# Side-chain replacements in a minibinder against an Rha family regulator

The target was an Rha family transcriptional regulator from Pseudomonas.

Target sequence: MSRVNHHAGVVGVPRLAVAQYLAGREYRGGLKALSIDMGMDYDLLQAKLNPSKAQYLTPEELERFMALACNNDVLLSISKASGGVAYRPIPMNSAADKYRALSLLSGKCSEIEGFVAEALEQEGTLTGTLYPRLEKLLLEYAQIVLGIVHGAQDSARAG

Starting binder: SIRIIELRLEGFDIEVFVEGDVEESDEEIEARLRPVFEELVEELKEAGDDDDAMKAALVRVAMRHPELYEYFVVARRRQ

All structures and binding effects described here were computed, not measured.

## Leu58 to Gln, Tyr69 to Phe, Phe72 to Pro

These replacements, in helix 2, helix 3 and the following loop, left predicted affinity level with the starting baseline. Gln58 hydrogen-bonded to the backbone of target Gly9, and Phe69 exchanged target Thr129 for Val11 and Arg133. Pro72 abandoned target Pro14, Val18 and Leu22 for Val10, so gains and losses may have cancelled. None was kept.

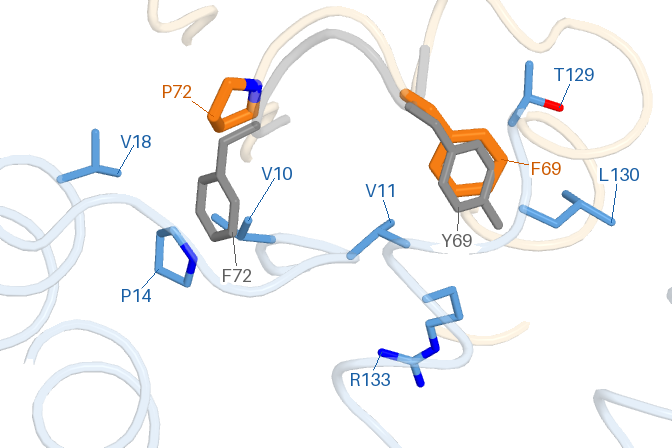
Tyr69 to Phe and Phe72 to Pro (old side chains gray, new orange) near target Val10, Val18 and Leu130 (blue). Only one of the repeated predictions is pictured each time, with dashes for its possible hydrogen bonds; some don't hold up in repeat predictions, and the text doesn't count them.

## Leu58 to Ile, Gln79 to Arg

Leu58 to Ile, with Gln79 to Arg at the C-terminus, was computed to be neutral, and the baseline stood. Isoleucine rested against target Ala8 as leucine had, while Arg79 found no lasting partner. Binder Asp49 and Arg77 lost their hydrogen bonds to target His6 without evident net cost.

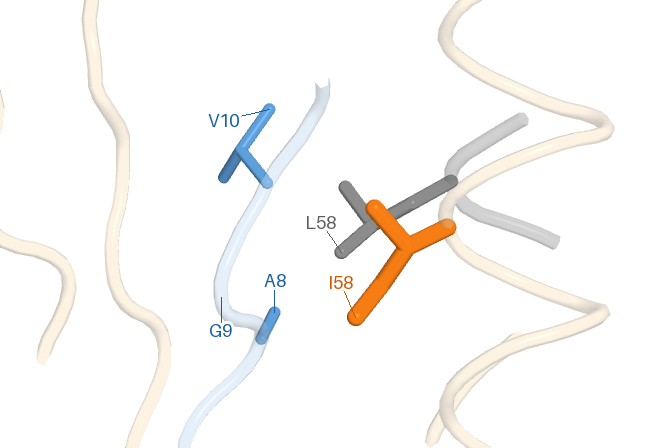
Leu58 to Ile beside target Ala8, Gly9 and Val10.

## Leu58 to Phe

Leu58 to Phe alone made little difference by the score and was dropped. The ring met target Val10 instead of Ala8, and binder Asp49, Asp51 and Met54 lost interactions with target His6. Position 58 seemed tolerant of polar, branched and aromatic side chains.

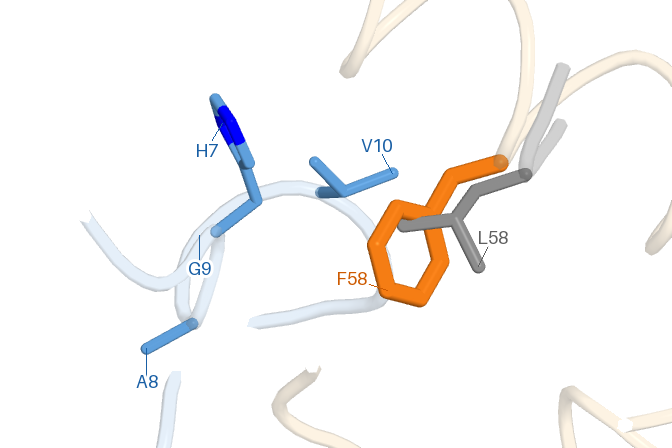
Leu58 to Phe beside target His7 through Val10.

## Arg64 to Phe, Ala75 to Pro, Arg76 to Ser

This mutant of helix 2 and strand 3 matched the baseline in silico and was not adopted. Phe64 settled against target Gln122, which arginine had only grazed. Pro75, lacking an amide hydrogen, gave up the backbone hydrogen bond with target Ala8, and the short Ser76 scarcely reached target His7.

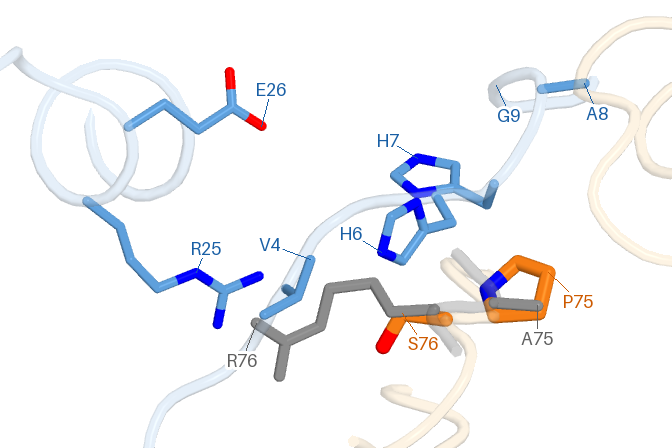
Arg76 to Ser and Ala75 to Pro near target His7, Ala8 and Arg25.

## Glu15 to Trp, Met54 to Tyr, Arg76 to Asp

Predicted affinity fell with these replacements, which were discarded. In strand 2, Trp15 lay against target Arg25 but forfeited glutamate's salt bridge to it and hydrogen bond to target Tyr21. Tyr54 in helix 2 left target His6, and Asp76 moved to target Asn5. Binder Ala75 and Arg77 also lost their backbone pairing with the target, so several losses could have contributed.

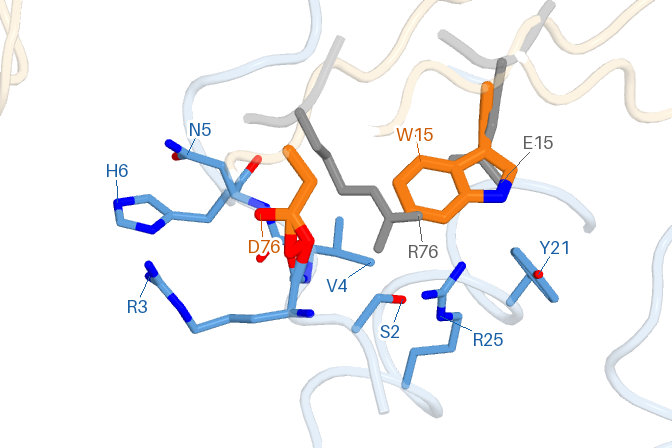
Arg76 to Asp and Glu15 to Trp near target Asn5, Tyr21 and Arg25.

## Glu19 to Gln, Asp51 to Asn, Val59 to Ala

This mutant was expected to bind about as well as the baseline, which remained. In strand 2, Gln19 traded a salt bridge with target Arg15 for hydrogen bonds and packing around that residue. This perhaps offset losses in helix 2, where Asn51 no longer hydrogen-bonded to target His6 and Ala59 fell short of target Phe115.

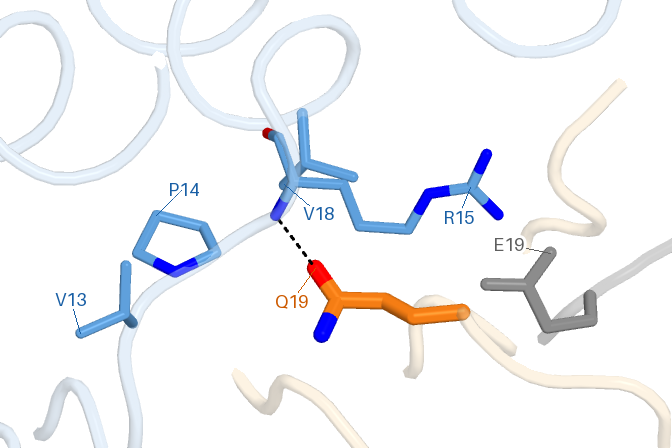
Glu19 to Gln beside target Pro14, Arg15 and Val18.

## Asp49 to Trp, Lys55 to Arg, Arg60 to His

Made in helix 2 and the preceding loop, these replacements underperformed in silico and were rejected. The binder docked differently: position 49 moved from target His6 to Tyr21, Asn50 and Pro51, His60 met target Pro14, and Arg55 had no stable partner. The decline could not be assigned to one replacement.

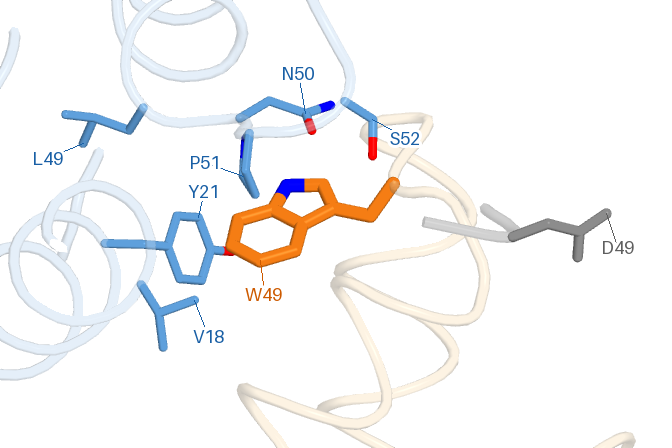
Asp49 to Trp near target Tyr21, Asn50 and Pro51, with the old binder superimposed on the new pose.

## Tyr69 to Ala, Val73 to Ile, Gln79 to Arg

Predicted affinity held steady with this combination, and the baseline was retained. Ala69 kept target Thr129 but lost Leu130, and binder contacts with target His6 thinned. In possible compensation, Ile73 in strand 3 paired with the backbone of target Gly9 and leaned on Val10, both only brushed before.

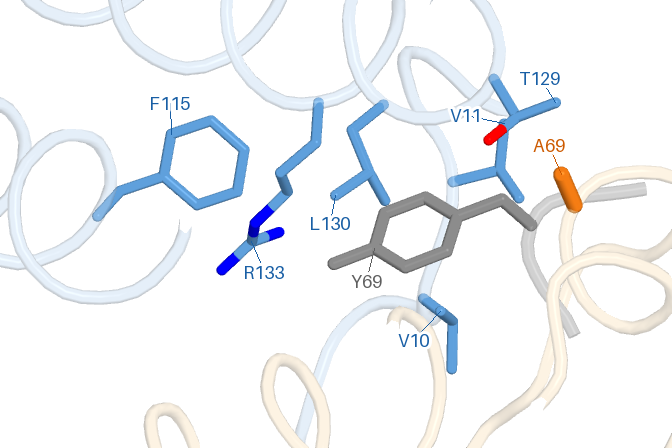
Tyr69 to Ala near target Val11, Thr129 and Leu130.

## Phe72 to Glu, Val74 to Tyr

Phe72 to Glu with Val74 to Tyr was superior by the score and became the baseline. Glu72 preserved the loop's packing against target Pro14 and Val18, adding a salt bridge to target Arg15 and a hydrogen bond to its backbone. In strand 3, where valine had made only glancing contact, Tyr74 covered target His7, Gly9, Val10 and Leu22 and hydrogen-bonded to Glu26. Charge complementarity, fuller packing or both could explain the gain.

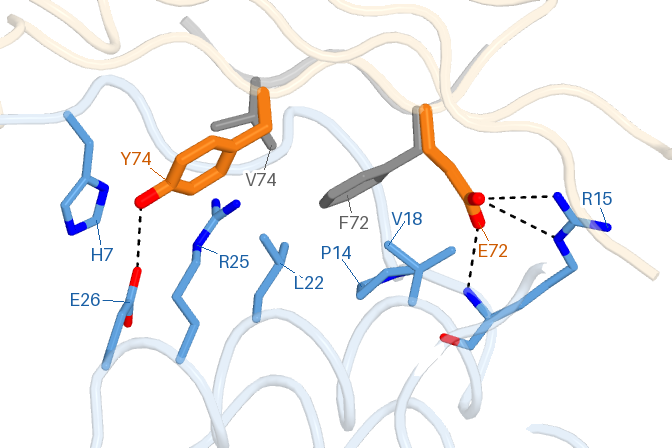
Phe72 to Glu and Val74 to Tyr near target His7, Arg15, Leu22 and Glu26.

## Tyr69 to Leu

Predicted affinity rose with Tyr69 to Leu in helix 3, which was carried forward. Tyrosine had by now touched target Val11, Thr129, Leu130 and Pro132, whereas leucine kept only Val11 and Leu130. It may have fitted these aliphatic partners more snugly, but the contacts alone did not explain the gain.

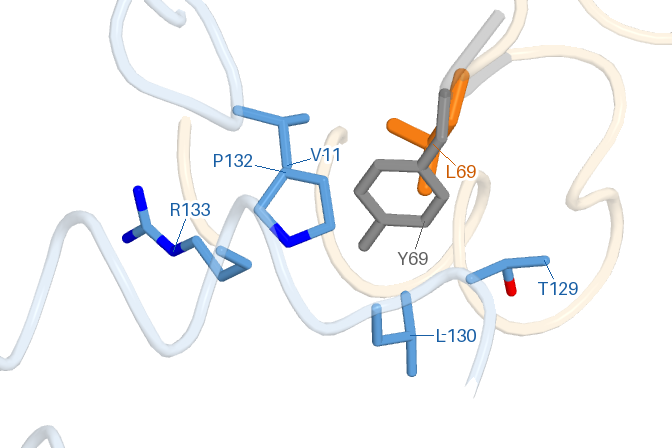
Tyr69 to Leu among target Val11, Thr129, Leu130 and Pro132.

## Asp51 to Tyr

Asp51 to Tyr in helix 2 was computed to be unfavorable and was not kept. Aspartate had hydrogen-bonded to target His6 and the His7 backbone, while tyrosine merely lay against target Asn5. Since an earlier mutant with Asn51 had lost the His6 bond without net penalty, the ring's bulk may have mattered more than the missing charge.

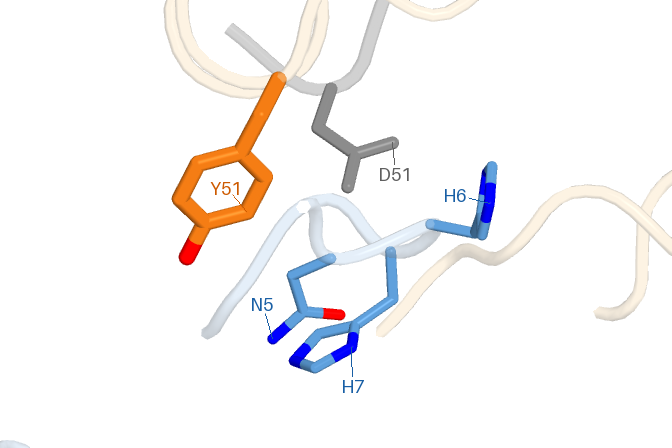
Asp51 to Tyr beside target Asn5, His6 and His7.

## Glu6 to Arg, Met63 to Trp, Arg76 to Gln

This mutant outperformed the baseline in silico and replaced it. Arg6 in strand 1 hydrogen-bonded to target Tyr21, whereas glutamate had lacked a partner. Trp63 in helix 2 retained methionine's contacts with target Phe115, Glu118, Ala119, Gln122 and Leu130 and extended to Glu123. Gln76 stayed against target His7 while removing a positive charge near target Arg25, plausibly easing repulsion.

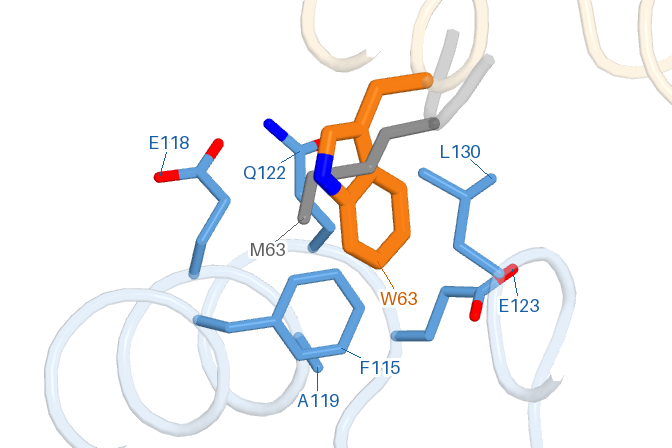
Met63 to Trp against target Phe115, Ala119, Glu123 and Leu130.

## Trp63 to Leu

Trp63 to Leu was expected to give a weaker binder, so tryptophan stayed. Leucine lost target Phe115 and Ala119, and neighboring binder Ala62 lost target Leu130. Methionine and tryptophan had both reached Phe115 and Ala119, suggesting that this helical surface rewarded reach as well as hydrophobicity.

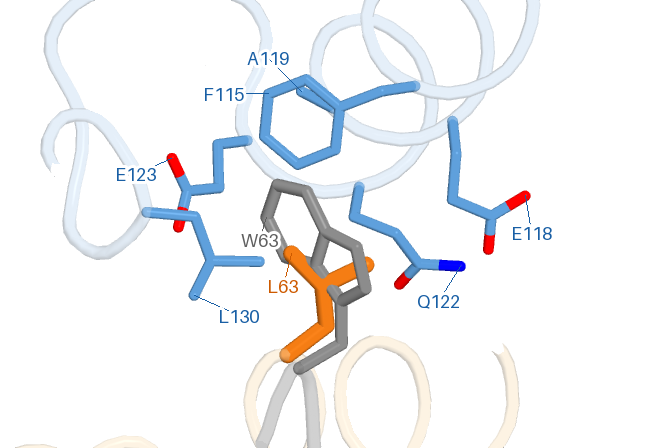
Trp63 to Leu near target Phe115, Ala119 and Gln122.

## Lys55 to Ile

Lys55 to Ile in helix 2 was equivalent by the score and was set aside. Isoleucine kept target Ala8 and added Gly9 and Val11, but binder Tyr74 lost target Val10. Packing along this target loop was apparently redistributed more than improved.

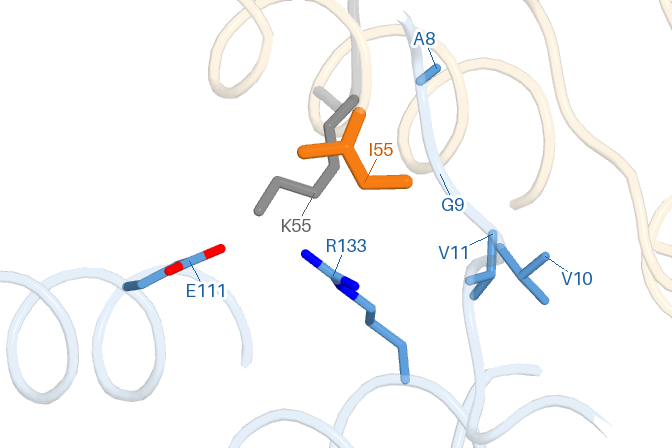
Lys55 to Ile beside target Ala8 through Val11.

## Phe17 to Arg, Glu19 to Asp, Glu72 to Phe

Predicted affinity fell sharply for this mutant, which was discarded. It could not be placed reliably on the target, leaving only the old contacts as a guide. Phe17 in strand 2 had nestled against target Val18, Tyr21 and Pro51, and both glutamates had formed salt bridges with target Arg15. Phe72 had been tolerated at the start, so shortening the remaining acid or putting a cation on a nonpolar patch probably compounded the loss.

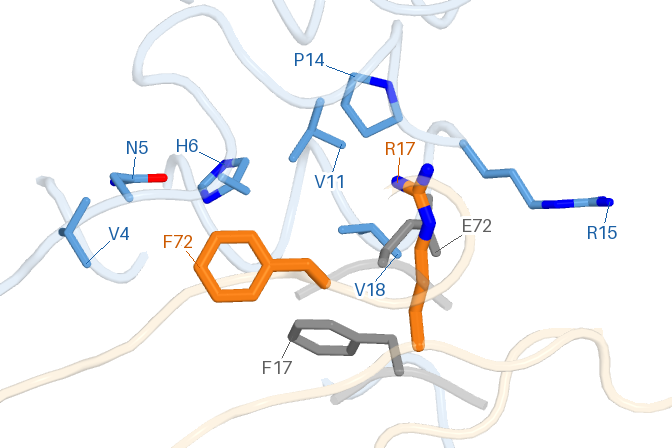
Glu72 to Phe and Phe17 to Arg with target Pro14, Arg15 and Val18.

## Val22 to Asp, Lys45 to Arg, Tyr74 to Phe

These replacements were computed to be favorable together and entered the baseline. Neither loop position 22 nor position 45 in helix 1 engaged the target, before or after. Phe74 preserved tyrosine's packing without the hydrogen bond to target Glu26. The hydroxyl thus appeared dispensable, although the contacts left the improvement unexplained.

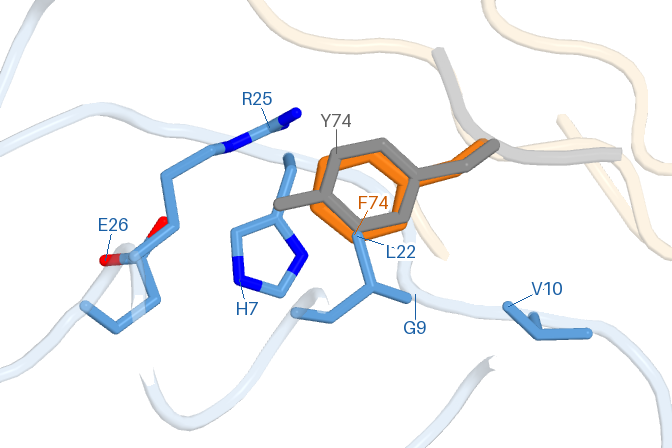
Tyr74 to Phe among target His7, Val10, Leu22 and Glu26.

## The resulting design

This last mutant was the best overall, far superior to the start by the score, and its interface was confidently predicted.

Final binder: SIRIIRLRLEGFDIEVFVEGDDEESDEEIEARLRPVFEELVEELREAGDDDDAMKAALVRVAWRHPELLEYEVFAQRRQ

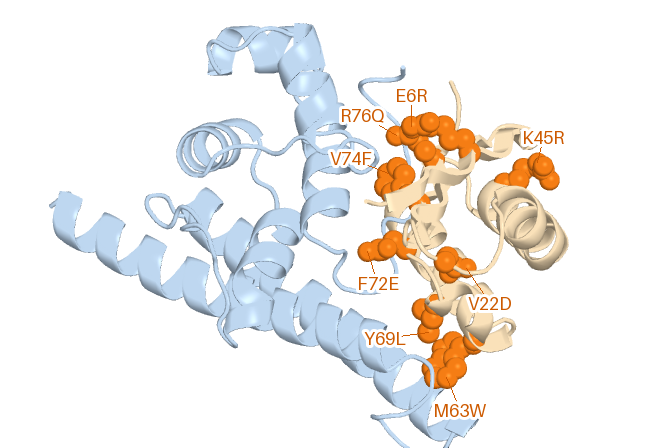
The final complex, with the target pale blue, the binder pale orange and side chains that differ from the start as orange spheres.

## What the target wants from a binder

Around target Arg15, the predictions favored acidic partners, binder Glu19 and Glu72. Nearby, nonpolar binder Ile2, Ile4 and Phe17 covered target Val18, Tyr21 and Pro51, while binder Arg6 and Glu15 hydrogen-bonded to that tyrosine and Glu15 paired with target Arg25.

Along the target's N-terminal loop, they favored backbone pairing through binder Ala75 and Arg77, an aromatic ring at 74 and a small polar residue at 51. The best design also carried neutral Gln76, never tested alone. Toward target Phe115 and Leu130, the preferred binder residues were a broad tryptophan at 63 and leucine at 69.

Binder positions 55 and 58 appeared permissive. The predictions argued against tyrosine at 51 and leucine at 63, and against the combinations that put tryptophan at 15 or 49, or charged position 17 while altering the acids facing target Arg15.